# Designing a nanobody against GspF

The target is General secretion pathway protein GspF from a Gammaproteobacteria bacterium, possibly just one domain of it: MAIRNRARNEEEFIYLINQALDEIFDLRAAIEYDEEFMDNAAMIVEPLNNGLTRLLNAVKSGEYKIGEGDYIEFLHILKNTDQRAIPFWSVLKLILDTHNKGYQEEE

The starting nanobody is: QVQLVESGGGLVQAGGSLRLSCAASGFTHRPQVMAWYRQAPGKEREWVAAIIRIGGRTKYADSVKGRFTISRDNAKNTVYLQMNSLKPEDTAVYYCYVKSRGDYWGQGTQVTVSA

The two are predicted to dock like this:
């Protein structure tokens, strides 16, 4: 009995990355309406956007190989970030798990 | 396809109430910011209220504070605007708005408040 924890293939991986990018853009938009509430979020928006964009481009170009390179290094900034400040934490975790463990179909 | 569908507009007497709804569909995620804007004849479109998904935060234009309440149903991806103590100056076309990787607008719903 499997609980799905990562992308099954490249297409699903690209979908997760785009979902995360949409969430990042939305978080940036939310800061425009309420900066006080979003103090910690403001500090992570740009690093996440840059890292996710780089990963996405590499996957789409074929340069990315699952589990290789430094494409998910930007996610280490989450070690010092309260999970509750990132409403899409689960999406980032699925991306991280996909990189570290490979596509789910192999299990 | 992204789609925003407003409903609930109409004609109401001053002092009355209306509840506007906006159903959002076609987004890959639940939008973080959903808002209402309005445009009266001969005037520029103006912001009315916004609701931010994280923290459940709401913001209002000064002209509507205490009379209007924005809320959302996250399960339905629907935003509401409860308008109480309506005044003739609230007469406008009300637009649903979602800010994401683009600007998404509904077609608008007419609200007319008679004296």
């Amino acid at each position: 009995m499997a609980i799905r924890n990562r992308a099954r293939n490249e297409e699903e991986f690209i979908y997760l990355i785009n979902q995360a990018l949409d969430e990042i853009f939305d978080l940036r938009a939310a800061i425009e309406y309420d900066e006080e509430f979003m103090d910690n979020a403001a500090m992570i928006v740009e690093p996440l956007n840059n890292g996710l964009t780089r990963l996405l481009n590499a996957v789409k170009s074929g340069e990315y190989k699952i589990g290789e390179g430094d494409y998910i290094e930007f996610l280490h900034i989450l070690k010092n970030t309260d999970q509750r400040a990132i409403p899409f934490w689960s999406v980032l975790k699925l991306i991280l798990d996909t990189h570290n463990k490979g596509y789910q179909e192999e299990e | 396809q992204v789609q925003l569908v407003e409903s609930g507009g109409g004609l109401v007497q001053a002092g009355g109430s209306l509840r506007l709804s906006c159903a959002a569909s076609g987004f890959t995620h639940r939008p973080q910011v959903m808002a209402w804007y309005r445009q009266a004849p001969g005037k520029e479109r103006e912001w009315v209220a916004a609701i931010i998904r994280i923290g459940g935060r709401t913001k209002y234009a000064d002209s509507v504070k205490g009379r209007f309440t924005i809320s959302r149903d996250n399960a339905k991806n629907t935003v509401y605007l409860q308008m109480n103590s309506l005044k003739p100056e609230d007469t406008a076309v009300y637009y649903c708005y979602v800010k994401s990787r683009g600007d998404y607008w509904g077609q608008g719903t007419q609200v007319t408040v008679s004296a």

The site is a helical stretch of the target and the loops nearby. It offers acidic groups at Asp22, Glu23, Asp26 and Asp34, a small nonpolar patch at Ala29 and Ala30, and rings at Phe25, Tyr33, Phe37 and Pro87. The starting nanobody sets CDR1 and CDR3 around the target's Asp22 and Asp26, while CDR2 and part of the framework meet its Tyr33, and CDR2 reaches on toward Phe37. Numbering is sequential along each chain and follows no antibody scheme.

All the structures and binding effects here, however plausible, are computed and have not been measured. Each round mutates the best design so far, called the reference, and is compared with it.

Round 1. R30Y, A50V and I52F together rank higher than the start. In CDR2, the binder's Ile52 lay against the target's Tyr33 and Asp34, whereas Phe52 spreads over Ala30, Tyr33, Phe37 and Met38. A broad ring plausibly suits this largely nonpolar surface, though the mutations are not tested separately. Val50 stays on the target's Tyr33, as the alanine did, and CDR1 position 30 only grazes Asp26 before and after. The binder's Tyr97 also comes onto Tyr33 as Trp47 leaves it, and its Arg57 trades a salt bridge with Asp34 for a hydrogen bond to the backbone of Phe37. This variant becomes the reference.

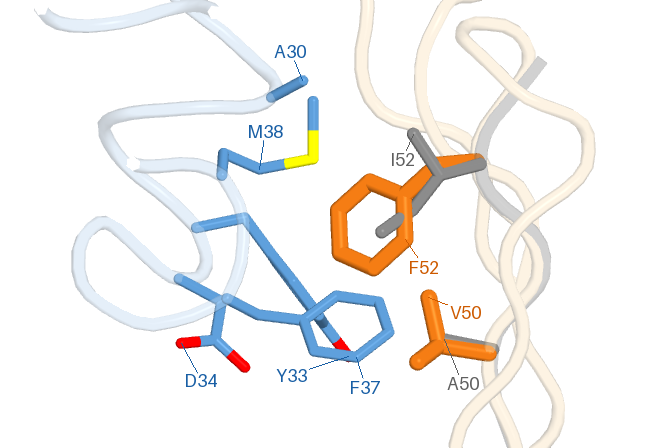
I52F and A50V near the target's Ala30, Tyr33 and Phe37, with the old binder laid onto the new pose, old side chains gray, new ones orange and target residues blue. Here and below, any dashes link polar atoms that lie close in one sampled model; a bond that most other predictions lack is treated as absent in the text.

Round 2. With V50Y, R57F and Y97W, the design is predicted to bind far worse. The binder's Val50 and Tyr97, from CDR2 and CDR3, both rest on the target's Tyr33, so enlarging both may crowd that ring. Phe57 also lacks the side-chain donors with which arginine can hold the backbone of the target's Phe37. The variant finds no reliable pose, which leaves these explanations as inferences from the reference.

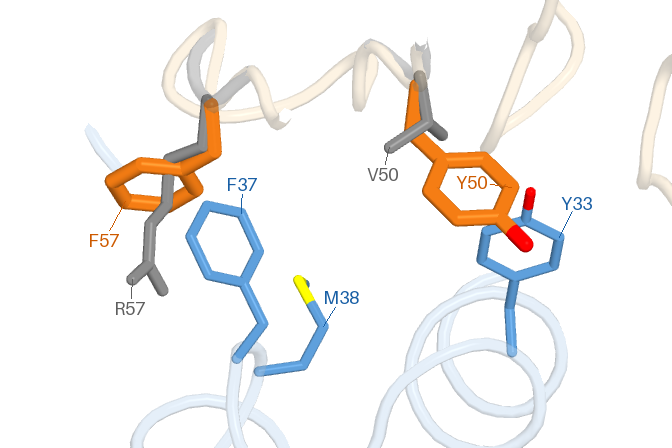
R57F and V50Y laid onto the reference pose beside the target's Tyr33, Phe37 and Met38.

Round 3. The combination of Q32N, I54R and T58G ranks far lower. In the reference, the binder's Ile54 sits among the target's Leu27, Met38, Ala85 and Pro87, a greasy setting that probably compensates poorly for burying arginine's charge. Shortening Gln32 in CDR1 could weaken its contact with Asp26 and Leu27. The binder's Thr58 only brushes Phe37, but glycine there may loosen CDR2. No dependable pose emerges to separate these effects.

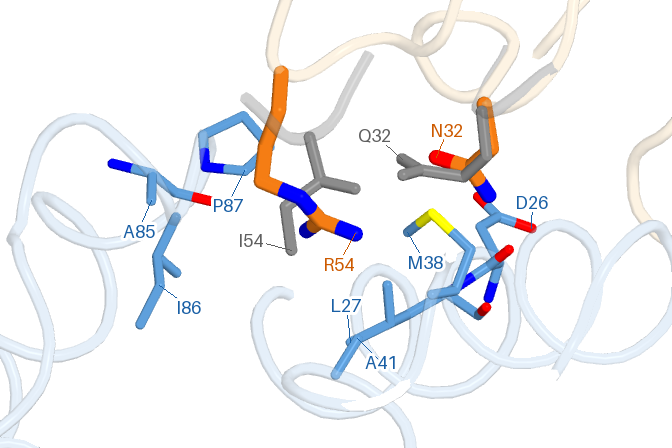
I54R and Q32N on the reference pose, near the target's Asp26, Leu27, Met38 and Pro87.

Round 4. G55I, K59R and S100P give far worse predicted binding, with no settled pose. The old contacts explain little: the binder's Gly55 has no steady partner, its Ser100 hardly reaches Asp26 and Ala29, and arginine keeps the charge that Lys59 uses to pair with the target's Asp34. Backbone strain is a possibility, since isoleucine restricts CDR2 and proline restricts CDR3.

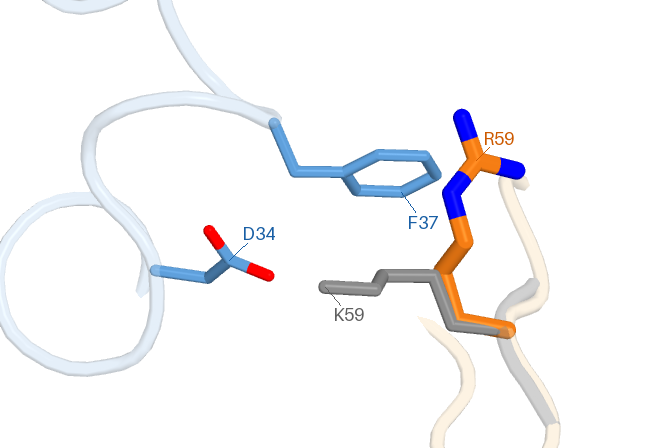
K59R placed on the reference pose next to the target's Asp34 and Phe37.

Round 5. K99R, S100Q and R101D, all in CDR3, drop the design far below the reference. The binder's Arg101 forms salt bridges with the target's Asp22 and Asp26 and leans on Phe25, so aspartate would turn attraction into repulsion. That is the likeliest cause, although no trustworthy pose confirms it. The binder's Lys99, which lies on Ala29 and Tyr33 and pairs with Glu32, keeps its charge as arginine, and Ser100 has little contact to lose.

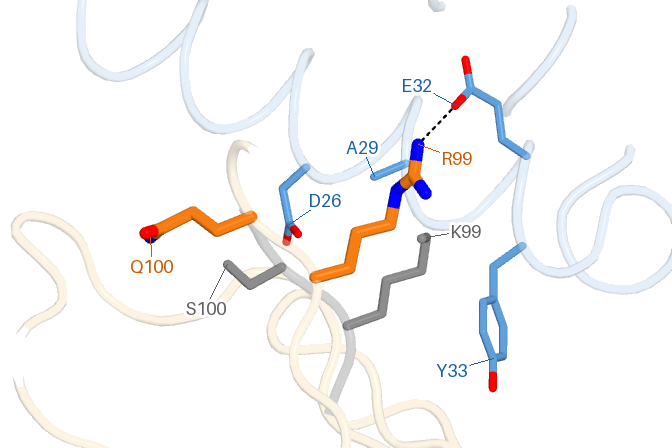
K99R and S100Q with the target's Asp26, Ala29, Glu32 and Tyr33.

Round 6. A variant carrying Q32K, T58Y and K99W ranks far lower. Tryptophan cannot keep the salt bridge from the binder's Lys99 to the target's Glu32, and it may be too wide for the space over Ala29 and Tyr33. A lysine replacing Gln32 looks reasonable beside the target's Asp26, but would also border nonpolar Leu27. Tyr58 adds bulk at the rim of the interface. The pose is too uncertain to show which matters.

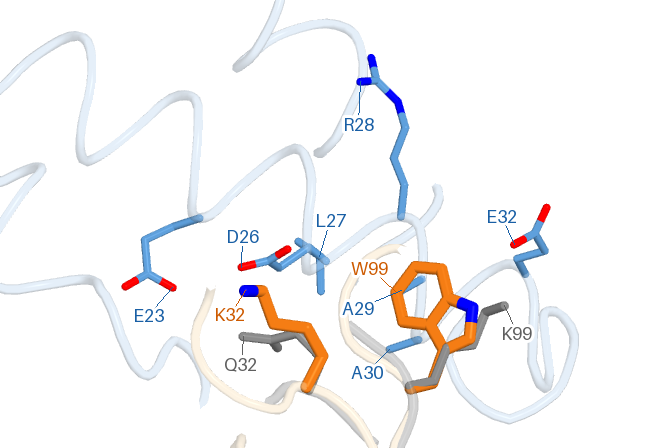
Q32K and K99W overlaid on the reference pose near the target's Asp26, Leu27, Ala29 and Glu32.

Round 7. After F52D, I54L and S100D, predicted binding is far worse and the pose is unresolved. Asp52 replaces the binder's ring on the target's Ala30, Tyr33, Phe37 and Met38 with a small charged group, probably costing both packing and hydration. Asp100 brings another negative charge close to the target's Asp26. Leu54 preserves the nonpolar character of the residue facing Leu27 and Pro87, and cannot be judged in this company.

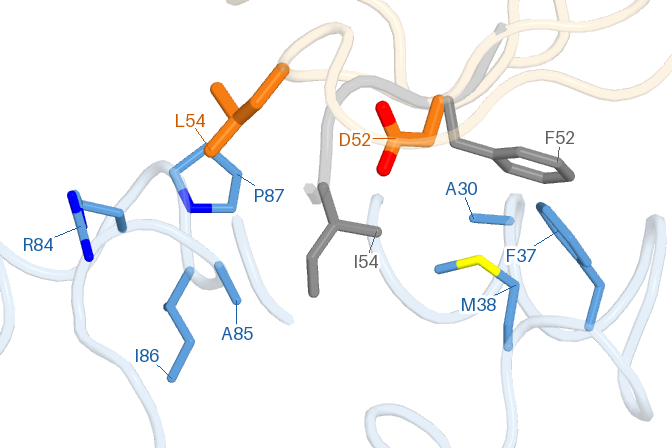
I54L and F52D set on the reference pose by the target's Ala30, Phe37, Met38 and Pro87.

Round 8. A35Q, S100D and R101N also rank far lower, without a convincing pose. Neutral Asn101 cannot make the binder's salt bridges to the target's Asp22 and Asp26, and Asp100 again puts an acid near them. As in round 5, CDR3 becomes more negative opposite an acidic surface, which probably hurts. At the end of CDR1, glutamine also needs more room than Ala35, which just touches the target's Tyr33.

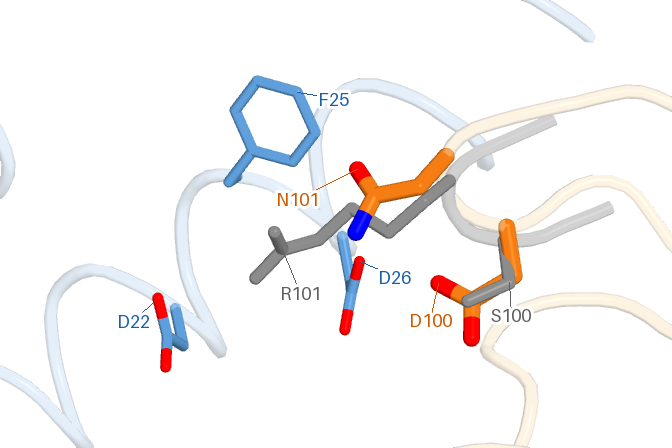
R101N and S100D on the reference pose, opposite the target's Asp22, Phe25 and Asp26.

Round 9. With Q32Y, V33T and G55N, the design is predicted to bind better, and its pose shifts. The binder's Val33 lay on the target's Ala30 and Tyr33; Thr33 keeps the Tyr33 contact and hydrogen-bonds to Asp26 through both side chain and backbone. Asn55 reaches the target's Phe37, where glycine had no steady contact. Tyr32 only skims Asp22 and Asp26, giving up the glutamine's packing on Asp26 and Leu27. The binder's His29 gains contact with Gln19 and a hydrogen bond to Asp22, while CDR2 loses some packing around Met38, Ala85 and Pro87. The new polar contacts may help, but no single mutation can be credited. All three pass into the new reference.

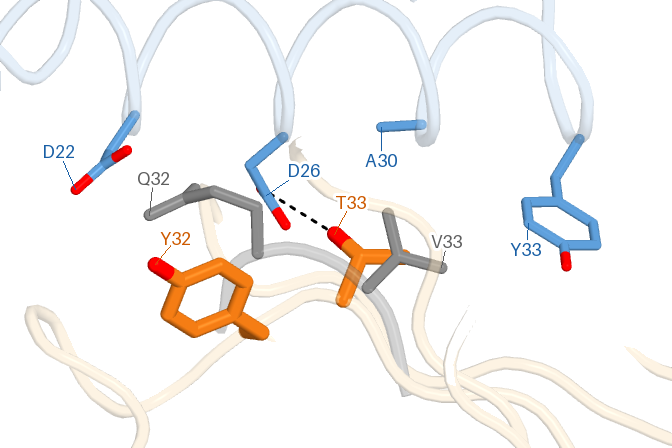
V33T and Q32Y near the target's Asp22, Asp26, Ala30 and Tyr33, with the old binder laid onto the new pose.

Round 10. T28Y, F52Y and I54T rank far below this reference and yield no reliable pose. The binder's Phe52 now lies on the target's Ala30, Tyr33 and Asp34, where an added hydroxyl may find no room or no good partner. Thr54 offers less nonpolar surface to Pro87 than isoleucine does. Thr28 in CDR1 scarcely meets the target's Asp22, so its contacts say little about tyrosine there.

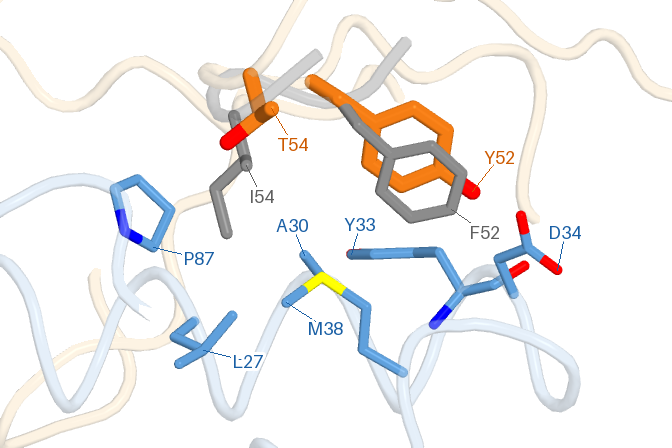
F52Y and I54T among the target's Leu27, Ala30, Tyr33, Asp34 and Pro87.

Round 11. Predicted binding is far worse with T28M, V50L and F52K. Lys52 might reach the target's Asp34, but it gives up the flat face that phenylalanine lays on Ala30 and Tyr33. Leu50 is longer than valine and may crowd the same tyrosine, while Met28 alters only a marginal contact with Asp22. With no firm pose, disturbed packing around the target's Tyr33 is a reasonable guess.

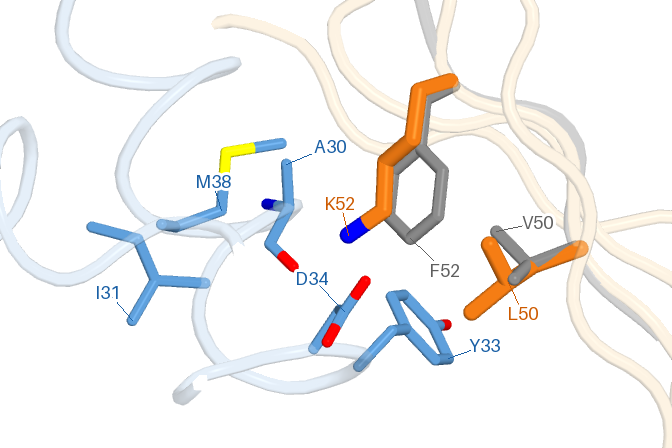
F52K and V50L laid onto the reference pose near the target's Ala30, Tyr33 and Asp34.

Round 12. The pair Y32T and R53N ranks far lower and has no well-defined pose. In CDR2, the binder's Arg53 forms a salt bridge with the target's Glu23 and lies against Asp26; asparagine has neither its charge nor its reach. Tyr32 touches Asp22 and Asp26 only lightly, so the lost ion pair is the more obvious suspect, though the ring could also support CDR1.

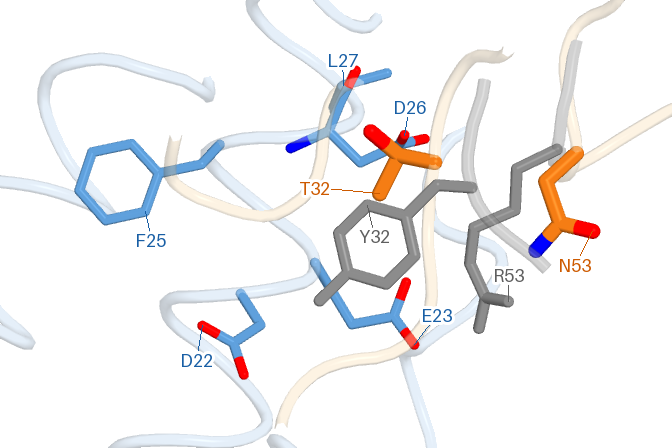
Y32T and R53N on the reference pose beside the target's Asp22, Glu23 and Asp26.

Round 13. H29S, A35L and R57L are predicted to bind far worse, again without a stable placement. Serine is probably too short to reproduce the packing of the binder's His29 on Gln19 and Asp22, or its hydrogen bond to the latter. The binder's Ala35 now sits against the target's Tyr33, where leucine may not fit. Leu57 could still cover Phe37, but removes a positive charge facing an acidic target.

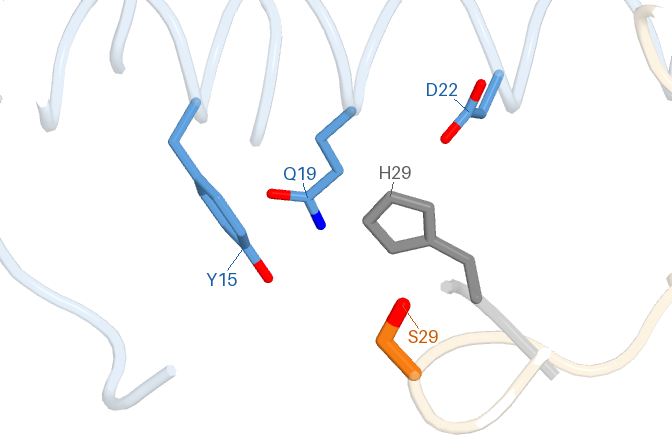
H29S overlaid on the reference pose with the target's Tyr15, Gln19 and Asp22.

Round 14. With P31I and T33I, both in CDR1, the design ranks far higher. The binder's Ile33 gives up threonine's hydrogen bonds to Asp26 and packs on the target's Ala29 as well as Tyr33, suggesting that nonpolar bulk can outweigh those bonds. Position 31 has no steady target contact as either residue, but removing proline may let the loop resettle. In keeping with that, the binder's Tyr30 and Tyr32 now press on Asp22, and Tyr30 adds a backbone hydrogen bond to it. His29 loses its Gln19 contact and its bond to Asp22, and Ala35 leaves Tyr33. Either mutation could drive the gain, and both are carried into the reference.

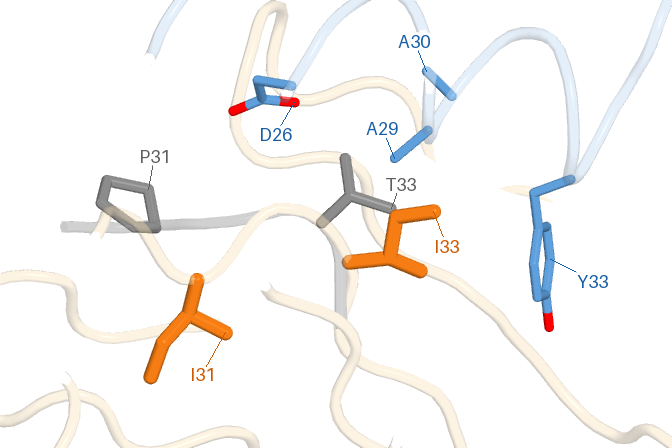
T33I and P31I with the target's Asp26, Ala29, Ala30 and Tyr33.

Round 15. I33K, Y97T and K99R lead to far worse predicted binding and an uncertain pose. Lys33 puts a charge where the binder's isoleucine covers the target's Ala29 and Tyr33, and Thr97 removes a ring from that same tyrosine. Both probably weaken the nonpolar center of the interface. Arginine is a milder replacement for the binder's Lys99, which rests on Ala29.

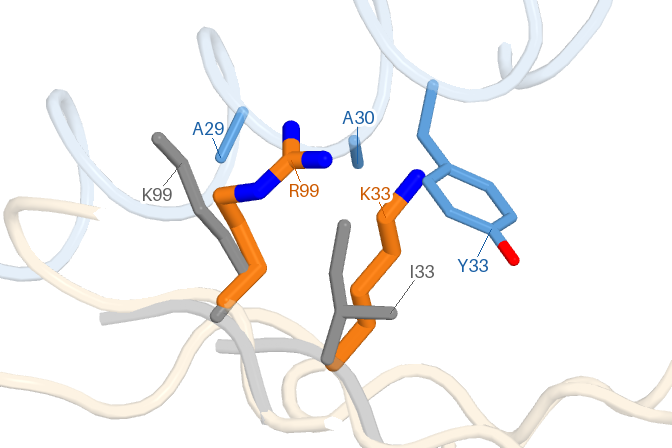
I33K and K99R placed on the reference pose by the target's Ala29, Ala30 and Tyr33.

Round 16. With Y30H, I54R and K59H, the design ranks far lower and no pose is convincing. The binder's Ile54 now nestles among the target's Asp26, Leu27, Phe37, Pro87 and Phe88, so arginine again enters a mostly nonpolar hollow. Histidine, short and largely neutral, is unlikely to keep the salt bridge from Lys59 to the target's Asp34. His30 could retain the backbone bond to Asp22, but offers less surface to Asp22 and Glu23 than tyrosine.

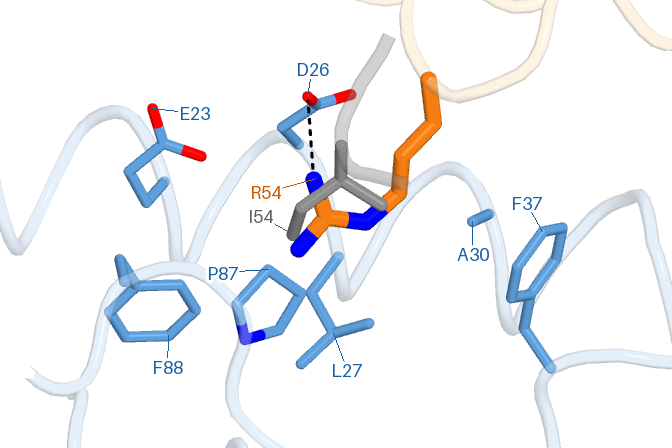
I54R among the target's Asp26, Leu27, Phe37, Pro87 and Phe88.

Round 17. The variant with F52R, Y97F and R101Y is predicted to bind far worse. It swaps the roles of two binder positions: a charge replaces the ring on the target's Ala30, Tyr33 and Phe37, and a ring replaces the charge paired with Asp22. Tyr101 might still lie on Phe25, but cannot form that salt bridge. Phe97 keeps a ring for the target's Tyr33. Both swaps look unfavorable, though there is no dependable pose to check.

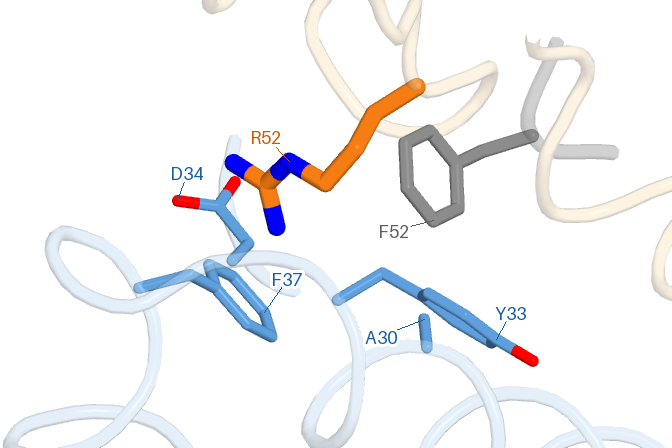
F52R next to the target's Ala30, Tyr33, Asp34 and Phe37.

Round 18. I54K, N55T and Y97F rank far lower, with no secure pose. Lysine, like arginine, seems ill suited to the hollow that the binder's Ile54 fills, even with the target's Asp26 nearby. Thr55 replaces the asparagine on Phe37 with a branched residue that may strain the CDR2 turn. Phe97 drops only a hydroxyl from the ring against the target's Tyr33, and its own effect remains unknown.

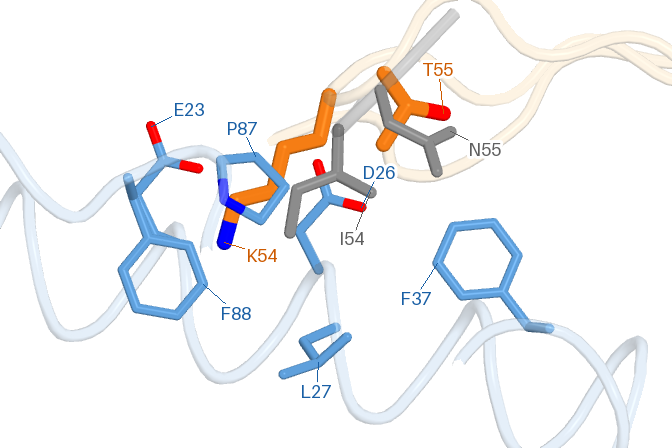
I54K and N55T laid onto the reference pose near the target's Asp26, Leu27, Phe37 and Pro87.

The best design overall is the one from round 14: QVQLVESGGGLVQAGGSLRLSCAASGFTHYIYIMAWYRQAPGKEREWVAVIFRINGRTKYADSVKGRFTISRDNAKNTVYLQMNSLKPEDTAVYYCYVKSRGDYWGQGTQVTVSA

It carries R30Y, P31I, Q32Y, V33I, A50V, I52F and G55N relative to the start, and is predicted to bind far better, with a confidently modelled interface.

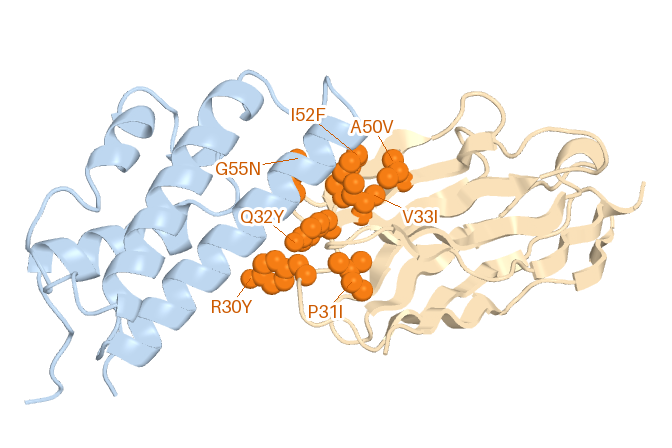
The whole final complex, with the target pale blue, the binder pale orange and the side chains that differ from the start as orange spheres.

The predictions favor a snug nonpolar center on the target's Ala29, Ala30 and Tyr33. The binder supplies it with a branched aliphatic residue at 33, a compact one at 50, phenylalanine at 52 and a ring at 97, while its framework Tyr37 hydrogen-bonds to the target's Tyr33. Beside this, the binder's Ile54 fills the hollow formed by Leu27, Phe37, Pro87 and Phe88, and its Asn55 and Arg57 cover the target's Phe37.

Around that center, the models favor long basic side chains on the binder: Arg53 for the target's Glu23 and Asp26, Lys59 for Asp34, and Arg101 for Asp22. In CDR1, the favored design has no proline at 31 and sets Tyr30 and Tyr32 against the target's Asp22, with Tyr32 hydrogen-bonding to it and extending over Phe25, Asp26 and Ala29.

The predictions argue against charges at binder positions 33, 52 and 54, acids at 100 and 101, removal of the basic residues that pair with the target's acids, and side chains larger than Ala35, Val50 or Tyr97 around the target's Tyr33. Every round changes several residues at once, so these preferences are inferred from combinations, and the recurring ones at 52, 54 and 101 have the most support.